Scientist: The site centres on a phenylalanine in a helix of the target, an IPExxxVDY family protein from Bacteroidota. The binder is a 63-residue minibinder.

The target sequence is MKKKKFVIDFDGHQDYTIFNITSSQPDFRIAYLLNKHLGLQLQRDENMLVKKSSNSDPQQFSFFSYTRDMRTTYYLIHDLSDQEPLIKNFFLLIHGFLIELEQNELVTTINKIPEILSVNQLNLIDKQSIRKSQNKSTELLNLILTELEYHILTIAKQKNETKIQLKQTDRERNKRLRSE

The starting design is MILKLSDDFDKEELKFLFQYLKVDLKNGKINPKSFKRYDEEQAKKYFGMSYNELYEKLKKKLK

The two are predicted to dock like this:
């Protein structure tokens, strides 16, 4: 059995389990296949912006998310500038606790999907993985986590503002109905 | 690679693709401009047609 990482937190990005998935298929098909085979309900939301340097325009990433039982949130993201026809890279990020058995079953299930070429766990604290990935991959992963956290907060803020507006509308309607 | 709606997709996947392509036009809080540009590129890249052509074909197939 290959050792799986139940990552011990070392900064504000604790509790992420991260996989790289490769496929020739478009992002919407990967999201569908993950929903079908893992029992998820990944939904498309606003594209995530990633600014790779202070001098570059932000790059758009497609963004899908799903929260299970208010405990575990799955994110699927993909760089929309990726022009590779045969081997596209997708990040599956899971926020929350997954025990080793759950991680092994997830990997086993994903590996059985014919449209998926590979699934590999990425580990921020694994020095061997960092060295093999050649700093560029580590820098990209760290950047993606930072931008993901910002994107999640931005979406949550927008949804809260909508809920507050709906509450205020309902309160005013109820006030009018009580009038003679 | 060009995908065929009748050959490469079952009905549940067509429903998912239709929802994926459905721009949140009534919720101006999501950035529909970035969805619109990306959806147009995806329709051309993977289906060889415009977004509107793809959208209408999906709508017809799901009736």
């Amino acid at each position: 059995m290959k050792k799986k990482k139940f990552v011990i937190d070392f900064d504000g990005h604790q509790d992420y389990t991260i996989f790289n998935i490769t496929s020739s298929q478009p992002d919407f098909r990967i999201a569908y296949l993950l929903n079908k085979h893992l029992g998820l309900q990944l939904q498309r939301d606003e594209n995530m912006l990633v600014k790779k340097s202070s001098n570059s325009d932000p790059q758009q990433f497609s963004f899908f998310s799903y929260t299970r039982d208010m405990r575990t949130t799955y994110y699927l993201i993909h760089d929309l500038s990726d022009q590779e026809p045969l081997i596209k890279n997708f990040f599956l990020l899971i926020h929350g606790f997954l025990i080793e058995l759950e991680q092994n079953e997830l990997v086993t299930t994903i590996n059985k999907i014919p449209e998926i070429l590979s699934v590999n766990q990425l580990n921020l604290i694994d020095k061997q993985s960092i060295r093999k990935s050649q700093n560029k991959s580590t820098e990209l992963l760290n950047l993606i986590l930072t931008e993901l956290e910002y994107h999640i907060l931005t979406i949550a803020k927008q949804k809260n503002e909508t809920k507050i507006q709906l509450k205020q509308t309902d309160r005013e309607r109820n006030k009018r109905l009580r009038s003679e | 690679m060009i995908l065929k709606l009748s050959d490469d997709f079952d009905k549940e996947e067509l429903k998912f693709l239709f929802q994926y392509l459905k721009v949140d036009l009534k919720n101006g809080k999501i950035n529909p401009k970035s969805f619109k540009r990306y959806d147009e590129e995806q329709a051309k890249k993977y289906f060889g047609m415009s977004y509107n052509e793809l959208y209408e074909k999906l709508k017809k197939k799901l009736k």

Colleague: That is the target's Phe28, and the binder's Phe9, Phe16, Leu17, Tyr20 and Phe47 gather around it. Every structure and outcome we discuss is a computed prediction, untested by experiment.

Scientist: The first design combines D10M, E12Y, E13M and F47V. Asp10 and Glu13 form salt bridges with the target's Lys36 and Arg29 respectively. Both touch its Tyr32, as does Glu12, and Phe47 rests on Phe28. Are these mutations predicted to be beneficial?

Colleague: No, highly detrimental, with no reliable bound structure. Losing the acids and shrinking an aromatic could both hurt, but their effects can't be separated.

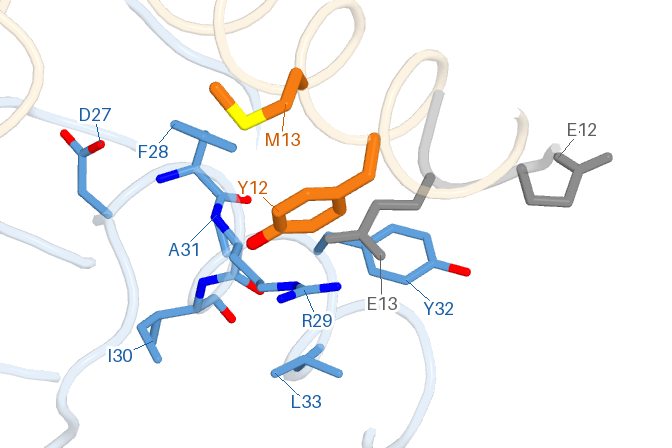
E12Y and E13M overlaid on the earlier pose near target Arg29 and Tyr32, with old side chains gray, new ones orange and target residues blue. Throughout, dashed lines are the polar contacts of just the one model drawn; the text goes by what most predictions agree on, which may be fewer bonds.

Scientist: What consequence do F9W and E12Y have, where Phe9 lies against the target's Phe28 and Glu12 against Tyr32?

Colleague: Predicted binding becomes much weaker, and the binder's placement is uncertain. Both side chains grow, so crowding is possible.

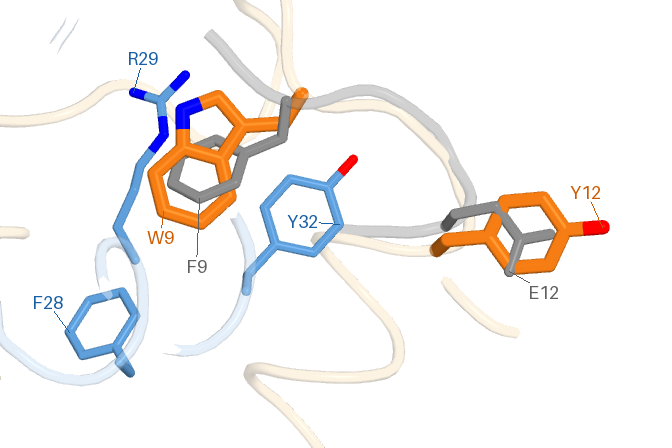
F9W and E12Y beside target Phe28, Arg29 and Tyr32.

Scientist: Glu13 pairs with the target's Arg29, and the loop residue Ile30 touches its Glu46. What's the verdict on E13R with I30P?

Colleague: Very unfavorable: far weaker predicted binding, without a dependable pose. Arginine facing arginine would repel, though proline may also distort the loop.

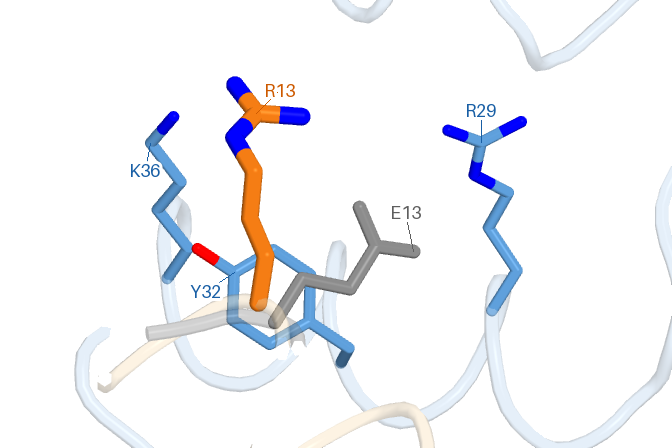
E13R overlaid on the earlier pose near target Arg29, Tyr32 and Lys36.

Scientist: Asp10 bonds to the target's Tyr32 and Lys36, while Tyr38 hydrogen-bonds to Asp27 and leans on Leu80. With D10Q and Y38R, would the complex be more or less stable?

Colleague: Less stable, by prediction. Gln10 keeps the Tyr32 hydrogen bond but loses the salt bridge, and Arg38 keeps Leu80 but loses Asp27. Either loss might explain it.

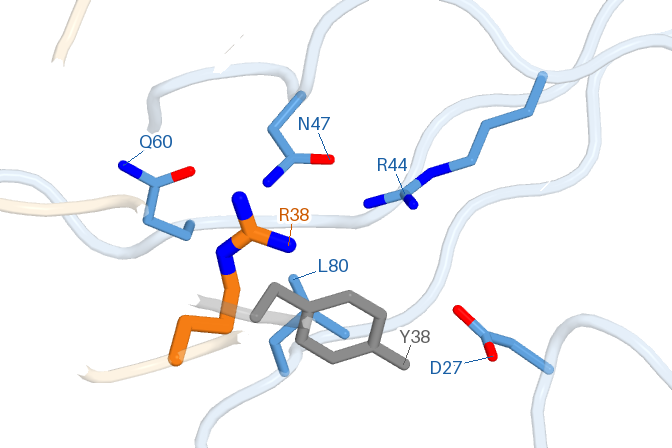
Y38R among target Asp27, Arg44 and Leu80.

Scientist: Assume D7E and D39I are introduced. Asp7 has no lasting contact, and Asp39, in the second helix, pairs with the target's Arg44. Is binding predicted to drop?

Colleague: Yes, sharply, and no convincing complex forms. Isoleucine cannot make that salt bridge, which is the likelier cause.

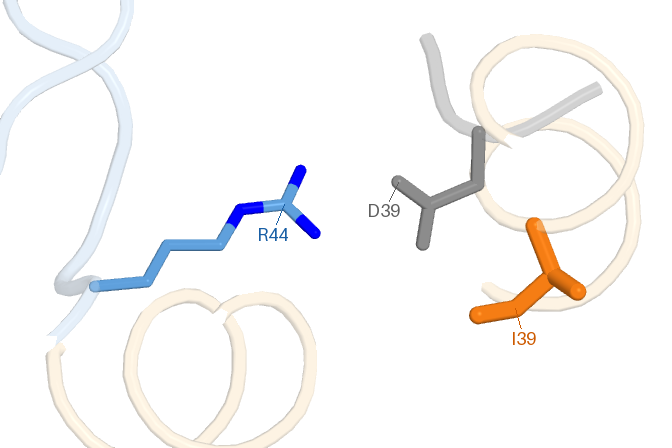
D39I overlaid on the earlier pose beside target Arg44.

Scientist: Next come E12K, F35Y, Y38S and F47Y. Glu12 meets the target's Tyr32, Phe35 its Arg44 to Glu46, Tyr38 its Asp27 and Leu80, and Phe47 its Phe28. Can this be regarded as beneficial?

Colleague: No, it is predicted to be very detrimental, leaving the pose unresolved. A reversed charge, a lost ring and hydroxyls added at packing positions are all suspects.

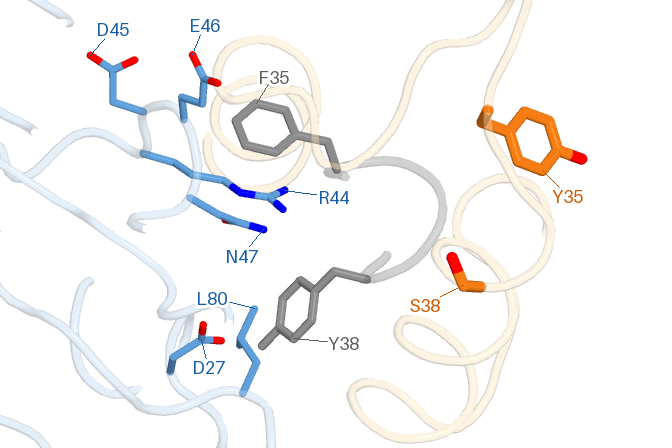
F35Y and Y38S overlaid on the earlier pose near target Asp27, Arg44, Glu46 and Leu80.

Scientist: Ile2 makes no steady contact, and Tyr46 sits against the target's Pro26. What do I2K and Y46E do to binding?

Colleague: It is expected to become far weaker, with no trustworthy pose. Aromatic rings pack well on proline, and glutamate is probably a poor substitute.

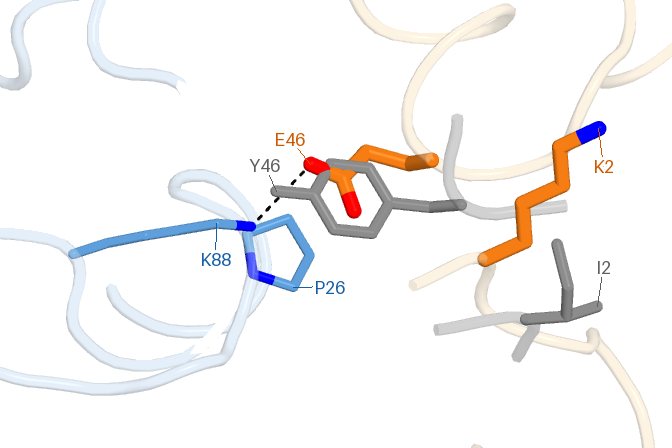
Y46E and I2K, with target Pro26 and Lys88.

Scientist: Leu3, in the binder's opening loop, also touches Pro26. What's the verdict on L3Y?

Colleague: Favorable: stronger predicted binding, making this the current lead. Tyr3 keeps Pro26, reaches the target's Arg29 and hydrogen-bonds to Gln25. The broader ring plausibly covers more surface. Elsewhere, the binder's Phe16 gains contact with Phe64, and Val23 with Arg44.

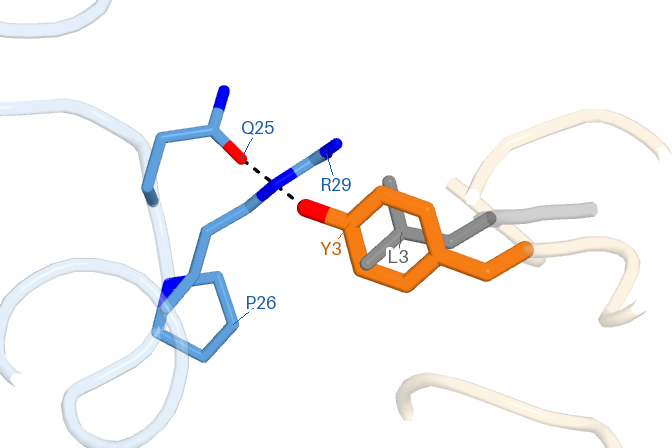
L3Y beside target Gln25, Pro26 and Arg29.

Scientist: In that lead, Asp10 hydrogen-bonds to the target's Tyr32, and Gln42 to its Asp27. Would D10S and Q42L make the complex more or less stable?

Colleague: More stable in the prediction, so both join L3Y in the current lead. Ser10 only grazes Tyr32, while Leu42 settles on Phe28, and the binder's Tyr46 gains a hydrogen bond to Lys88. Extra nonpolar cover for Phe28 may outweigh the lost hydrogen bonds, though neither mutation appears alone.

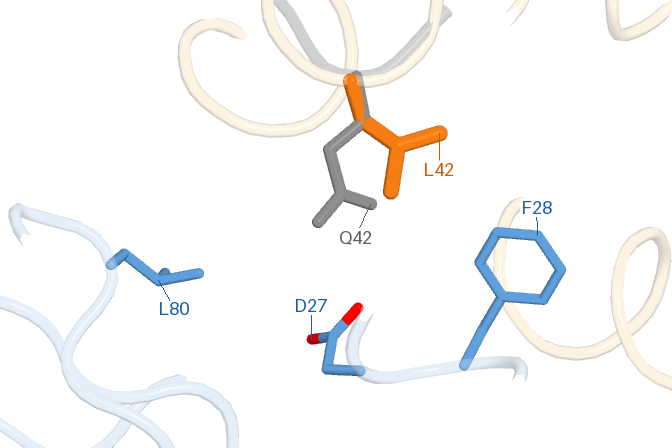
Q42L near target Asp27, Phe28 and Leu80.

Scientist: Leu17, in the first helix, also packs against Phe28. Assume L17F. Is binding predicted to drop?

Colleague: Yes, steeply, and the binder finds no clear position. This single mutation keeps the side chain hydrophobic, so I infer the ring is too large or awkwardly shaped for the space.

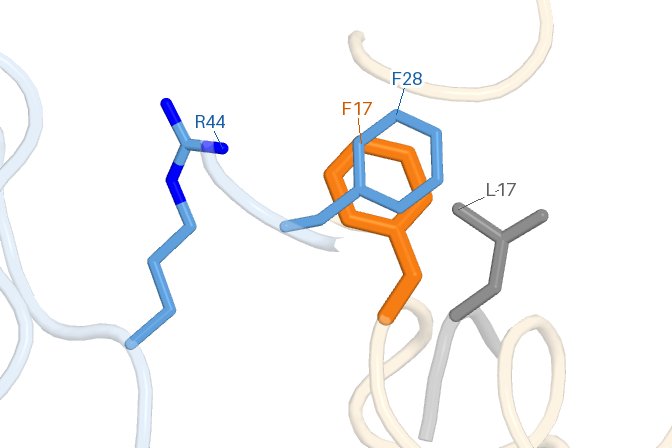
L17F near target Phe28 and Arg44.

Scientist: Glu13 still pairs with the target's Arg29 and touches Tyr32. Is E13Q beneficial?

Colleague: No, it is predicted to be severely detrimental, with no credible pose. Glutamine is nearly the same shape but neutral, which points to the charge as what matters. That fits the earlier methionine and arginine designs.

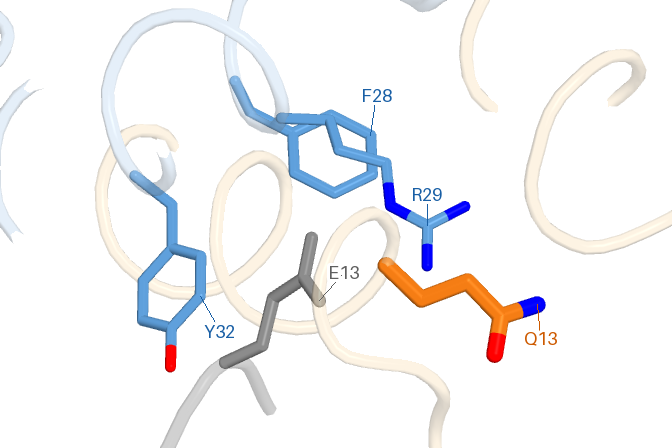
E13Q overlaid on the earlier pose near target Phe28, Arg29 and Tyr32.

Scientist: Consider Y3Q, F16Q, S34L and F47W. Tyr3 contacts the target's Gln25 and Pro26, and Phe16 spans Phe28, Ala31, Tyr32 and Phe64. Ser34 hydrogen-bonds to Gln60, and Phe47 adjoins Phe28. What is the consequence?

Colleague: Modelled binding becomes much weaker, and the arrangement is uncertain. Polar glutamine seems ill suited to the hydrophobic patch under Phe16, but any of these mutations could contribute.

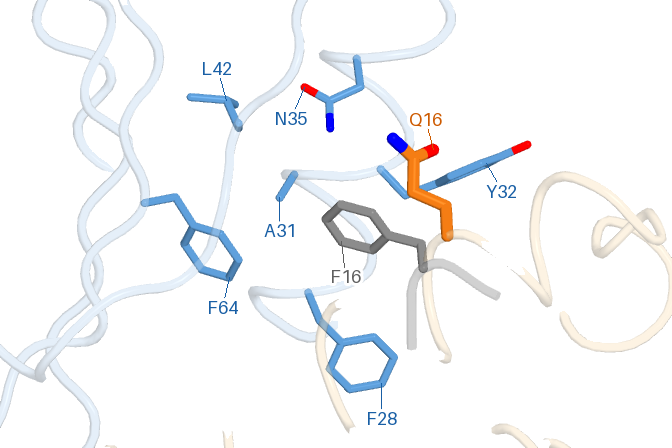
F16Q among target Phe28, Ala31, Tyr32 and Phe64.

Scientist: What's the verdict on E12G with E13Q? Glu12 now just brushes the target's Tyr32, while Glu13 holds Arg29.

Colleague: Strongly unfavorable for predicted binding, with no settled pose. Glycine can loosen a helix, but E13Q does this much by itself, so we learn little about position 12.

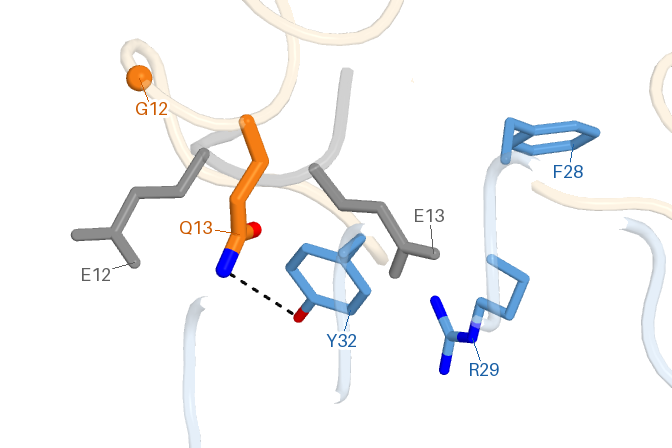
E13Q and E12G near target Phe28, Arg29 and Tyr32.

Scientist: Now E13A, F16K, F35Y and F47Y. Glu13 has its salt bridge, Phe16 and Phe47 flank the target's Phe28, and Phe35 touches Arg44 and Asn47. Is the complex more or less stable?

Colleague: Far less stable, as computed, and no pose can be trusted. Removing the acid may suffice, and lysine would bring a charge into the hydrophobic patch. The tyrosines can't be judged separately.

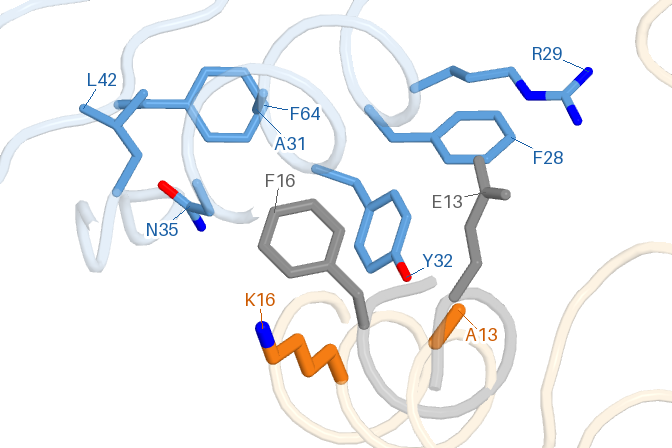
F16K and E13A overlaid on the earlier pose near target Phe28, Arg29, Tyr32 and Phe64.

Scientist: Assume I2K, Y3F, D7E and S10D. Ile2 and Asp7 have no regular contacts, Tyr3 meets the target's Gln25 and Pro26, and Ser10 hardly reaches Tyr32. Is binding predicted to drop?

Colleague: No, it's predicted to rise, and this becomes the current lead. Phe3 gives up the Gln25 hydrogen bond but lies against Pro26, Phe28 and Arg29. Asp10 restores the Tyr32 hydrogen bond. Either could help, while Lys2 and Glu7 form no steady contacts. Their presence here suggests that Y46E and D39I drove those earlier losses.

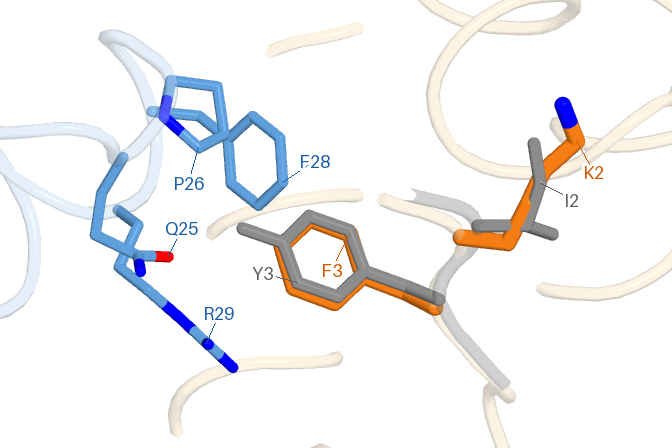
Y3F and I2K, with target Gln25, Pro26, Phe28 and Arg29.

Scientist: Take E12H, E13L, K33L and F47I. Glu12 and Glu13 touch the target's Tyr32, Glu13 pairs with Arg29, Lys33 has no steady partner, and Phe47 meets Phe28. Is this beneficial?

Colleague: No, the prediction is markedly detrimental, without a reliable complex. Leucine cannot pair with Arg29, which may be enough to explain it.

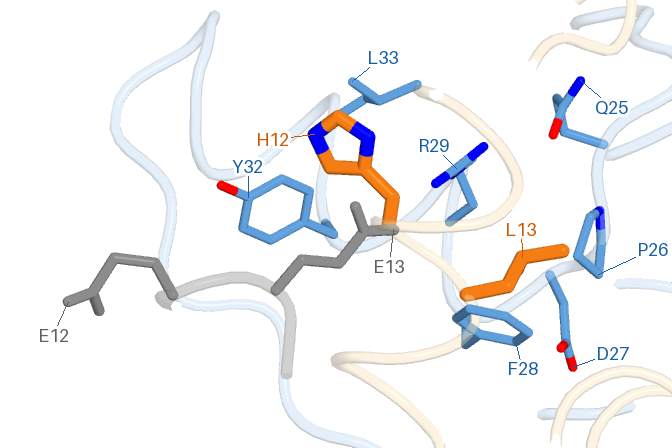
E13L and E12H overlaid on the earlier pose near target Phe28, Arg29 and Tyr32.

Scientist: Which design is best overall?

Colleague: The current lead, which carries I2K, L3F, D7E and Q42L, with Asp10 restored. It is predicted to bind far better than the start, with a confidently modelled interface.

Its sequence is MKFKLSEDFDKEELKFLFQYLKVDLKNGKINPKSFKRYDEELAKKYFGMSYNELYEKLKKKLK

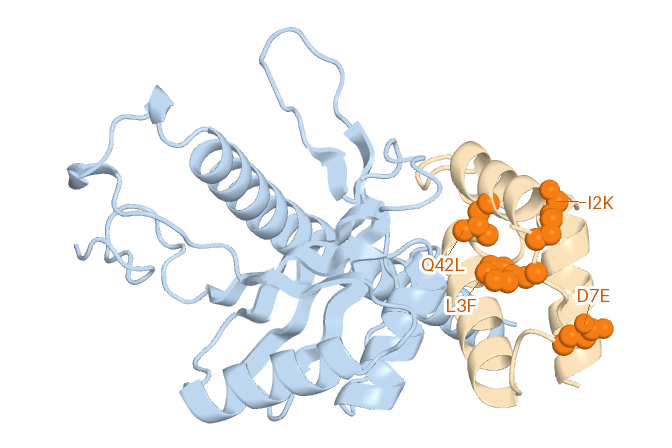
The whole final complex, with the target pale blue, the binder pale orange and side chains that differ from the start as orange spheres.

Scientist: So what does this target want from a binder?

Colleague: The predictions favor close hydrophobic cover for its Phe28, supplied by the binder's Phe3, Phe9, Phe16, Leu17, Tyr20, Leu42 and Phe47. Shape matters: an aromatic ring suits position 3, beside the target's Pro26, but position 17 prefers leucine to phenylalanine. Around that core they favor acids facing the target's arginines, most clearly Glu13 at Arg29 and probably Asp39 at Arg44. Asp10 offers a hydrogen bond to Tyr32, though a design without it also fares well. Avoid removing the charge at 13 or enlarging 17. On less direct evidence, from combined mutations, keep Phe16 and Phe47, and keep the rings of Tyr38 and Tyr46 against the target's Leu80 and Pro26.